YabP is a sporulation protein from Bacillota, and here it is the target of a 63-residue minibinder. The site centres on two stretches of β-strand and their neighbouring loops, which the binder faces with a pair of helices.

Target sequence: MSVSGRSNLMQSNSSKHTINLIERKTLCVTAVDEVVSFDDTTVTLSVSDRFLNISGSELSVTKLSLQEGEIVITGDIDAVVYFEQAKRKSVLGRLKK

Starting binder: EEEEEEEKKARKKKLRKKLKELIKIFRELMRELKNGGASDEIKNEIRNEFDEQLDEVIKLLKQ

Here is the predicted structure of the unmutated complex.
């Protein structure tokens, strides 16, 4: 029986991405690299090599920590969807012609 | 009464706009720091400074 909290310090929670959706009213997201955009119907986050799109109504940010890479969104949440990030080289590829 | 409700809506709209602007400025600054090879310590200091401003705006939005 060990109650040592060495592995329970949870100091690197920013290295593991999670989402926690509670009652479709509160969404907690960790390991967020960047907040791309924010409106009352849509929030877009950058997580690793993906965008995370949150769609709903009356969306609001109730907590945001850039240092911890954490955001809490509240409102009526309808969808949470991961997308590939757009490649910036696609414009240069067009010029190849 | 009704004037207070209208003023509250306008205040929240301005605060949401300020929040978006702070996030935009942060993204641009971090891009420049990353391209310039800034240390993790400097980047964390910038995150902390923006977190303080973001916390204030979010606090006001909750009112």

In the starting model, helix 1 lies along target residues E34 to D39, and helix 2 along T62 to Q67. Each variant is built on the best design so far, called the reference, and compared with it. Every structure is a prediction and every effect comes from comparing modelled interfaces, so nothing here is measured.

## Variant 1: D51S

Against the reference, D51S loses heavily on predicted affinity. The binder's D51, on helix 2, hydrogen-bonds to target S65 and the backbone of L66 and Q67. With serine, the model finds no convincing complex. A short, neutral side chain probably cannot replace a carboxylate that reaches into this loop.

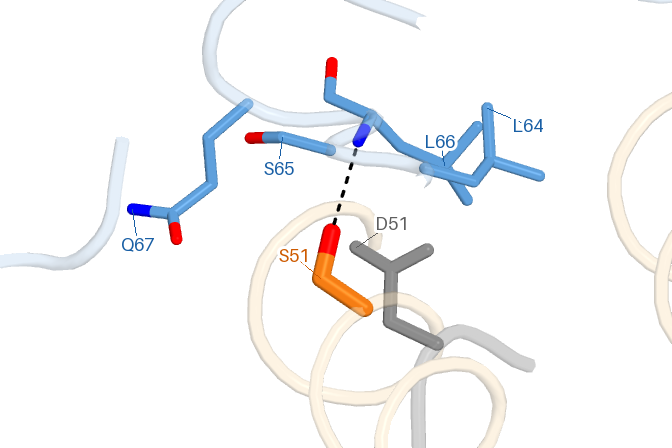
D51S beside target L64, S65, L66 and Q67, with the old side chain in gray, the new one in orange and the target in blue. In every panel, a dashed line is a polar contact in that particular model; only those that persist from model to model count as bonds in the text.

## Variant 2: R16F, R27Y, R31Y, R47V

This set is predicted to impair binding severely, leaving no reliable pose. Binder R27 forms a salt bridge with target E34, and R47 rests against L66 and Q67, while the other arginines make little or no contact. Losing the salt bridge is a plausible cause, though the changes cannot be separated.

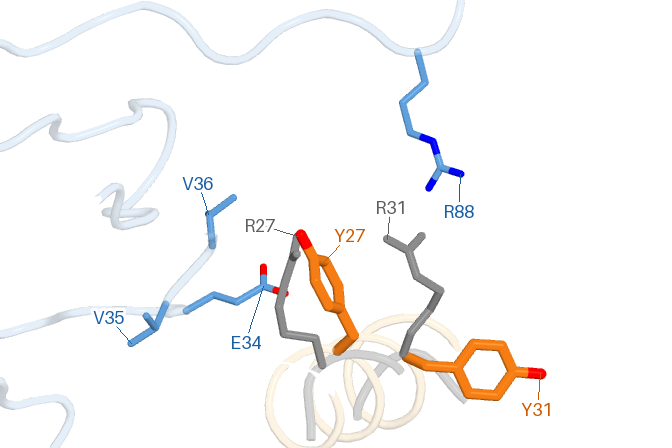
R27Y and R31Y, overlaid on the earlier pose, near target E34, V35 and V36.

## Variant 3: R16P, N48D

After these changes, the binder shows a large loss in predicted affinity and cannot be placed with confidence. The original residues only graze target F38 and Q67, so lost contacts explain little. Proline lacks a backbone NH and may distort helix 1.

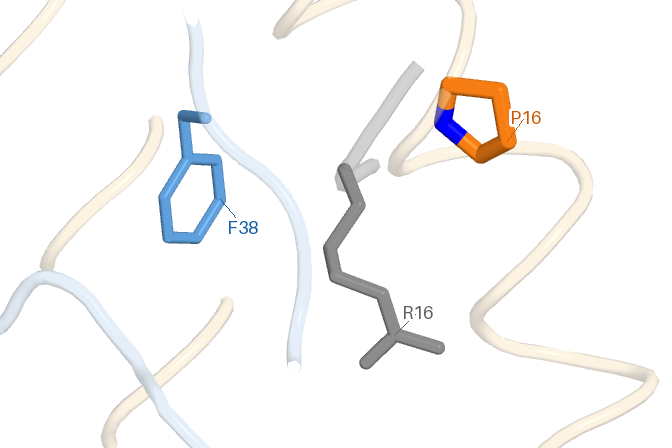
R16P, overlaid on the earlier pose, near target F38.

## Variant 4: K20R, R27P

Compared with the reference, this pair is predicted to reduce affinity sharply, and its pose is uncertain. Arginine preserves the charge of binder K20, which lies against target F38 and D39. Proline seems the likelier problem, since it removes the salt bridge to E34 and interrupts helix 1.

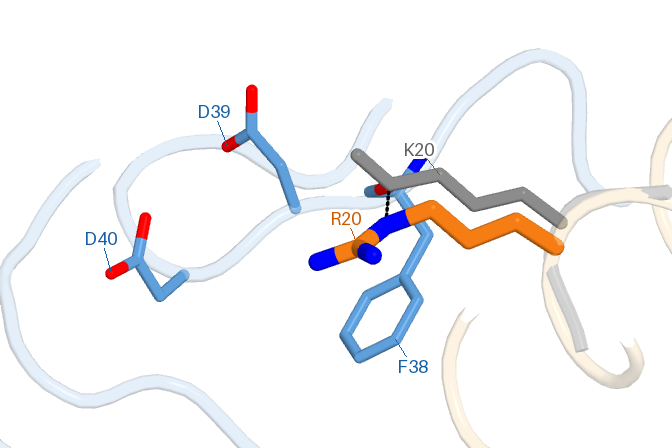
K20R beside target F38, D39 and D40.

## Variant 5: K20M, N48D

With these changes, the modelled interaction is favoured, and the variant becomes the reference. Binder K20 hydrogen-bonds to the backbone of target F38; methionine gives up that bond and D39 to lie against S37 and F38. A flexible, nonpolar chain may suit this aromatic surface, but the credit is shared with D48, which still only brushes Q67.

Elsewhere, binder M30 reaches target L9, and R47 gains hydrogen bonds to the backbone of N8 and L9.

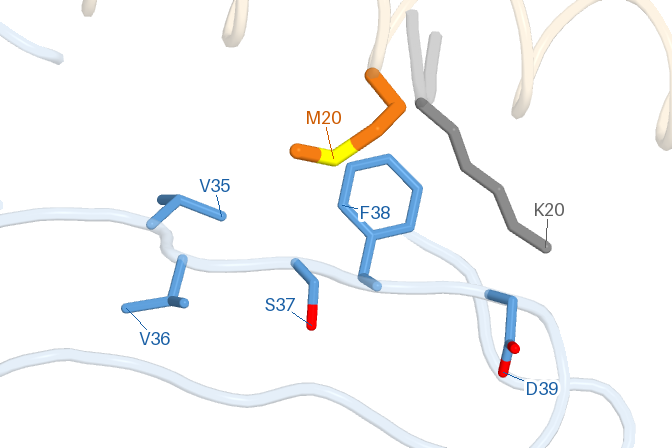
K20M beside the target segment from V35 to D39.

## Variant 6: R31Y, D51M

The predicted effect is strongly unfavourable, with no dependable pose. Binder position 31 has no steady contact to lose, but methionine at 51 cannot reproduce aspartate's hydrogen bonds to the backbone of target L66 and Q67. Together with D51S, this suggests the loop needs a well-placed acceptor.

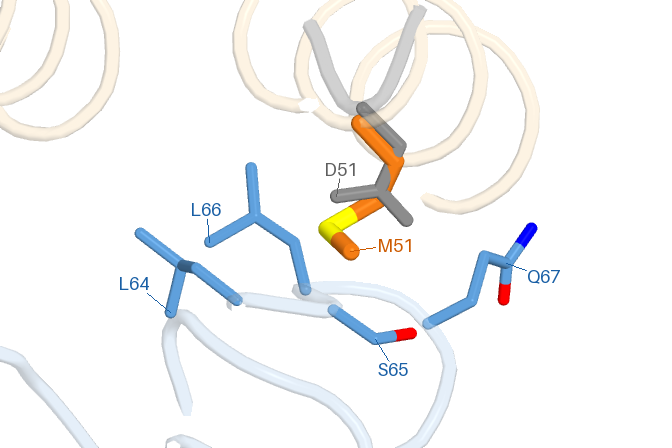
D51M, overlaid on the earlier pose, beside target L64, S65, L66 and Q67.

## Variant 7: R27P, R31F, L61I, K62R

This variant loses badly to the reference on predicted affinity, and the model settles on no complex. Proline again replaces the partner of target E34, which may be enough. The changes at the end of helix 2, near target S60 to T62, cannot be judged separately.

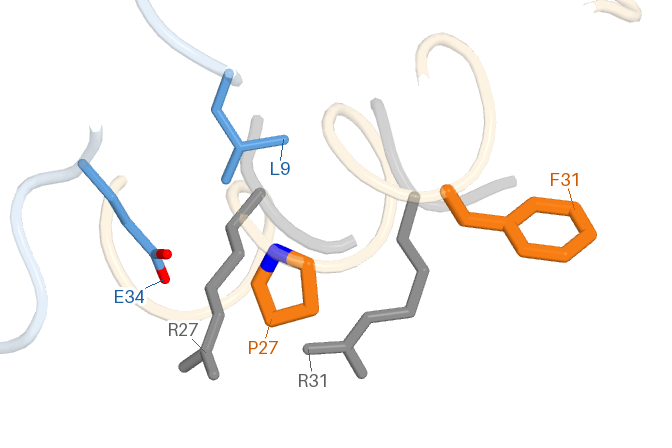
R27P and R31F, overlaid on the earlier pose, near target L9 and E34.

## Variant 8: L19F

L19F improves predicted binding greatly and is carried forward. Leucine on helix 1 touches target F38 and V61; phenylalanine keeps both and reaches L64. The larger ring appears to fill the hydrophobic patch between the strands better.

Its neighbours adjust too. Binder R16 gains target D39 and D40, and M20 gains V35, while I23 loses F38 and L64, and M30 loses L9.

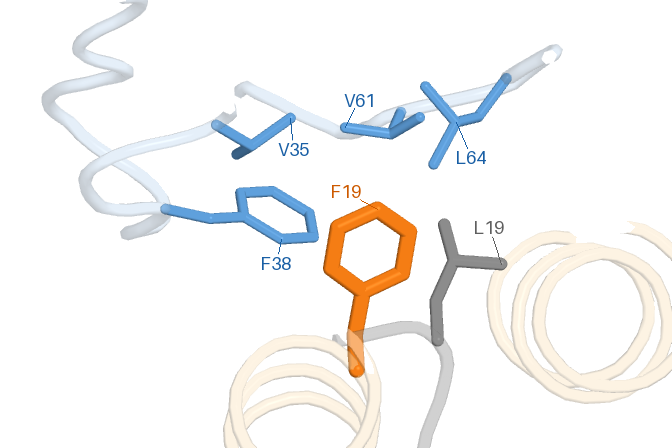
L19F among target V35, F38, V61 and L64.

## Variant 9: I42V

After I42V, predicted affinity is level with the reference, which stays. Neither side chain at this helix 2 position makes steady contact with the target.

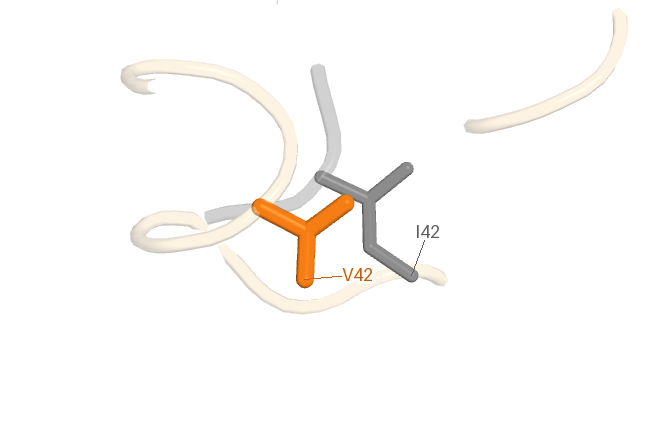
I42V, with no target residue close enough to draw.

## Variant 10: K62Q

K62Q is predicted to preserve affinity and is not adopted. Glutamine loses lysine's packing against target T62 but keeps the hydrogen bond to its backbone, so a positive charge seems unnecessary here.

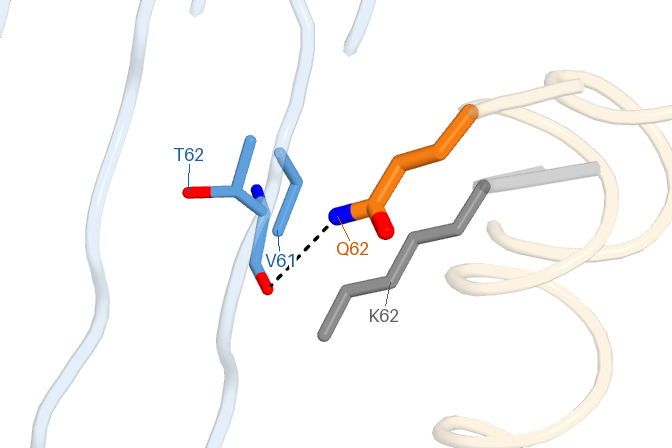
K62Q beside target V61 and T62.

## Variant 11: N44S

With N44S, the modelled interaction is essentially unaffected, and the reference stands. The binder's backbone hydrogen-bonds to target Q67 with either residue. Serine adds a further bond to Q67, a reminder that an extra hydrogen bond need not pay.

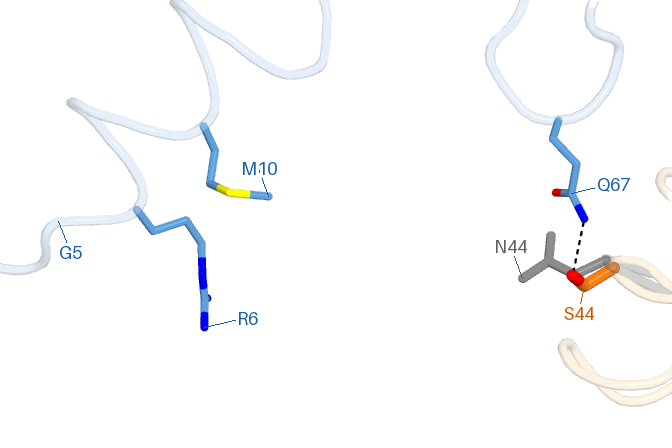
N44S near target G5, R6, M10 and Q67.

## Variant 12: R16K, I23F, R27K, L54F

The predicted effect is very unfavourable, and no trustworthy pose emerges. Binder I23 sits against target V35, and L54 against L64 and L66, so two new rings may crowd the interface. The lysines keep their charge but may also fit less well than arginine near D39, D40 and E34.

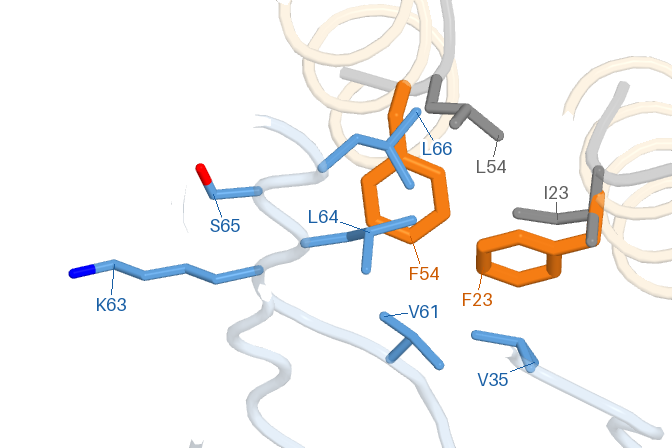
L54F and I23F, overlaid on the earlier pose, near target V35, V61, L64 and L66.

## Variant 13: F19L, F26Y, R27Y, L54K

Against the reference, this variant loses by a wide margin on predicted affinity, with no credible pose. It undoes the gain at binder position 19, removes the charge facing target E34, and brings a hydroxyl and a charge to the greasy surface around L66. Any of these could contribute.

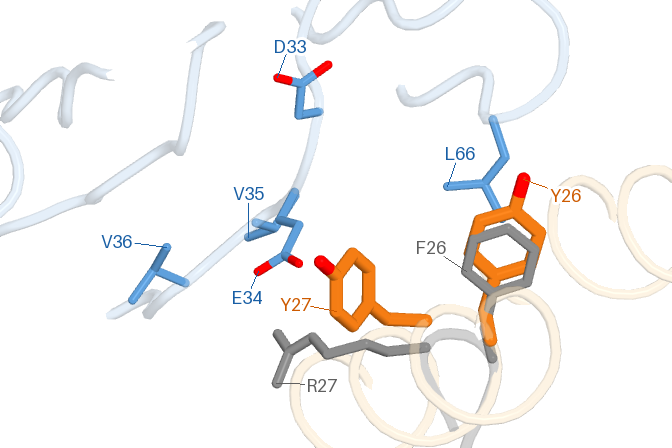
R27Y and F26Y, overlaid on the earlier pose, near target E34, V35 and L66.

## Variant 14: F26Y, R27Y, E45A, L54F

This combination impairs predicted binding markedly, though it does yield a pose. Binder Y26 and F54 keep their predecessors' hydrophobic partners, and position 45 stays out of contact. Y27 still touches target E34 and bonds to the V35 backbone, but cannot form the salt bridge. That loss may matter, as may the vanished hydrogen bond from binder K62 to target T62.

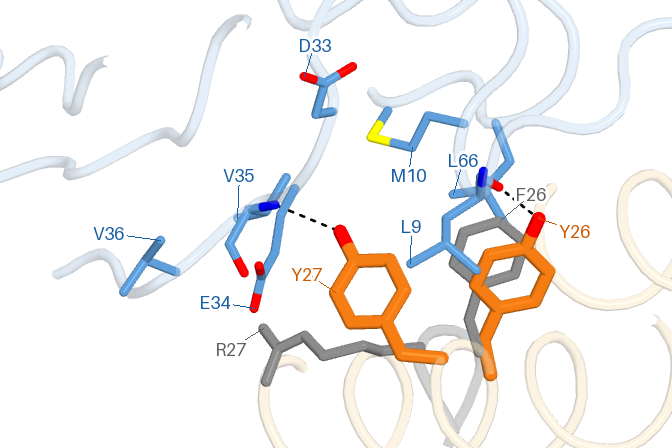
R27Y and F26Y near target L9, E34, V35 and L66.

## Variant 15: K9R

After K9R, the binder shows parity in predicted affinity, so the reference is kept. The swap conserves charge at a helix 1 position with no lasting target contact.

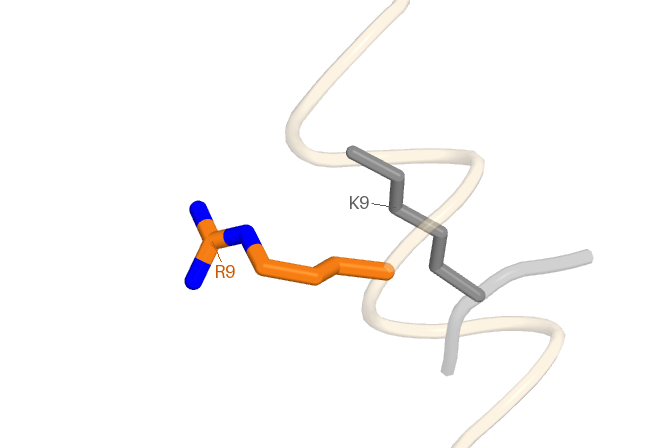
K9R, with no target residue near enough to show.

## Variant 16: K8R, F19L, N44S, D48N

These changes are predicted to reduce affinity substantially. Binder position 8 makes no steady contact, 48 only skims target Q67, and N44S alone is neutral. Suspicion therefore falls on F19L, which loses target L64 and reverses an earlier large gain. Binder R16 also lets go of D39 and D40, and L61 of F38.

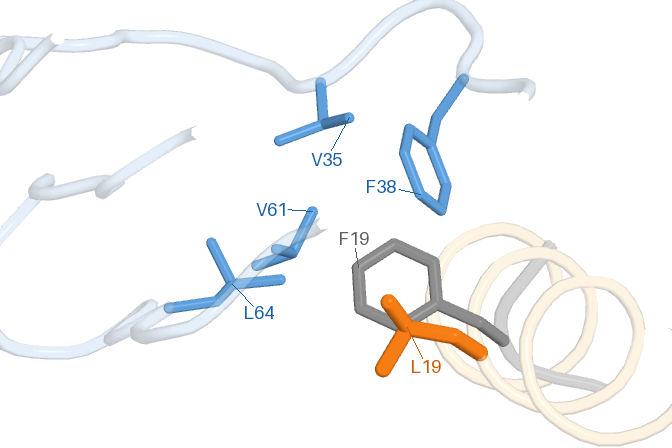
F19L among target V35, F38, V61 and L64.

## Variant 17: E2N, E4T, E41Q, K43L

With this set, the modelled interaction is favoured, giving a new reference. Positions 2 and 4 lie in the binder's opening loop, and 41 and 43 on helix 2. None holds a target contact before or after, so contacts do not explain the gain. A change in net charge or helix stability is possible but untested.

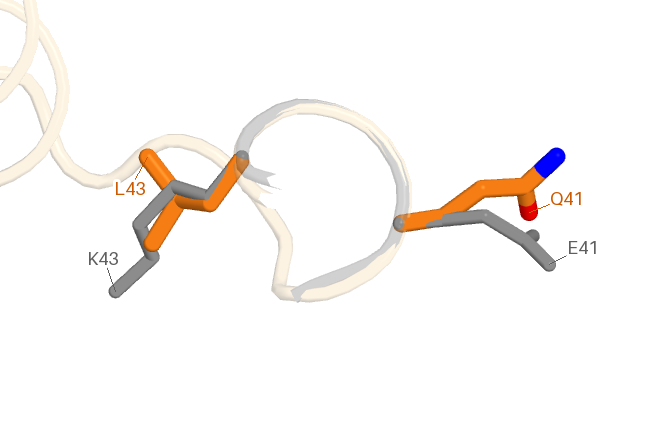
E41Q and K43L, with the old binder overlaid on the new pose and no target residue close enough to draw.

## Variant 18: F26Y, R27K, K34P, F50L

The predicted effect is strongly unfavourable. Binder K27 keeps the salt bridge to target E34, but both it and Y26 lose L9. P34 drops lysine's hydrogen bond to the N8 backbone, and L50 loses a faint contact with L66. Binder R47 also releases L9 and L66, and N44 releases Q67. A looser hold on the target's loops may be the shared cause.

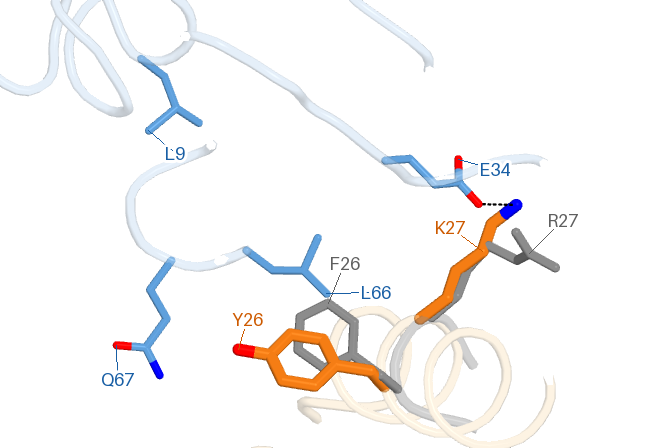
R27K and F26Y near target L9, E34, L66 and Q67.

## Variant 19: I23L, N44S

This pair ties with the reference on predicted affinity and is not kept. Binder L23 packs more firmly on target V35, and S44 adds a bond to Q67, but L54 loses L64. These small shifts may cancel.

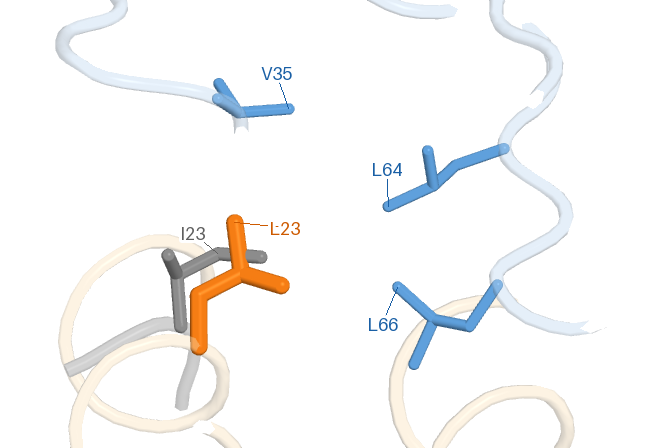
I23L near target V35, L64 and L66.

## What YabP wants from a binder

The best design is variant 17, which carries E2N, E4T, L19F, K20M, E41Q, K43L and N48D. It is predicted to bind far better than the start, through a confidently modelled interface.

Final binder: ENETEEEKKARKKKLRKKFMELIKIFRELMRELKNGGASDQILNEIRDEFDEQLDEVIKLLKQ

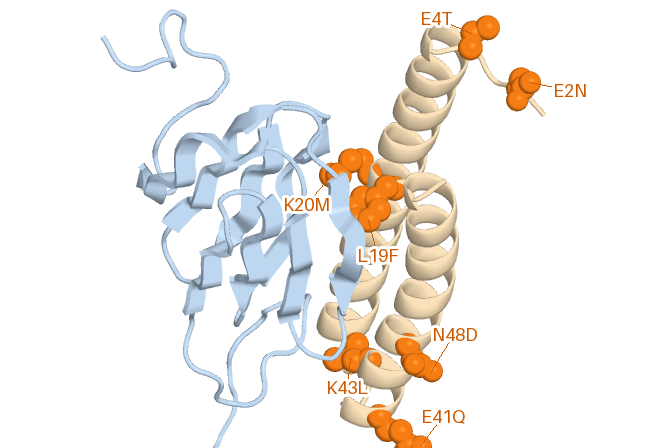
The final complex, with the target in pale blue, the binder in pale orange and the changed side chains as orange spheres.

The predictions favour a hydrophobic centre. The clearest evidence is for phenylalanine at binder position 19, spanning target F38, V61 and L64. Binder M20, F26, L54, I58 and L61 supply the surrounding nonpolar packing, though none is tested alone.

Around that centre, they favour specific polar partners: aspartate at 51 for the backbone of target L66 and Q67, and arginine at 27 for E34 and L9. Binder K34 and R47 hold the backbone around N8 and L9, while R16 lies against F38 to D40. Position 62 accepts either lysine or glutamine as a donor to the T62 backbone, and 9, 42 and 44 tolerate the mild swaps tried.

The predictions argue against replacing D51, shrinking F19 or putting proline in helix 1. Every variant that replaces R27, F26 or L54 also fares much worse, but always alongside other changes, so those warnings are less certain.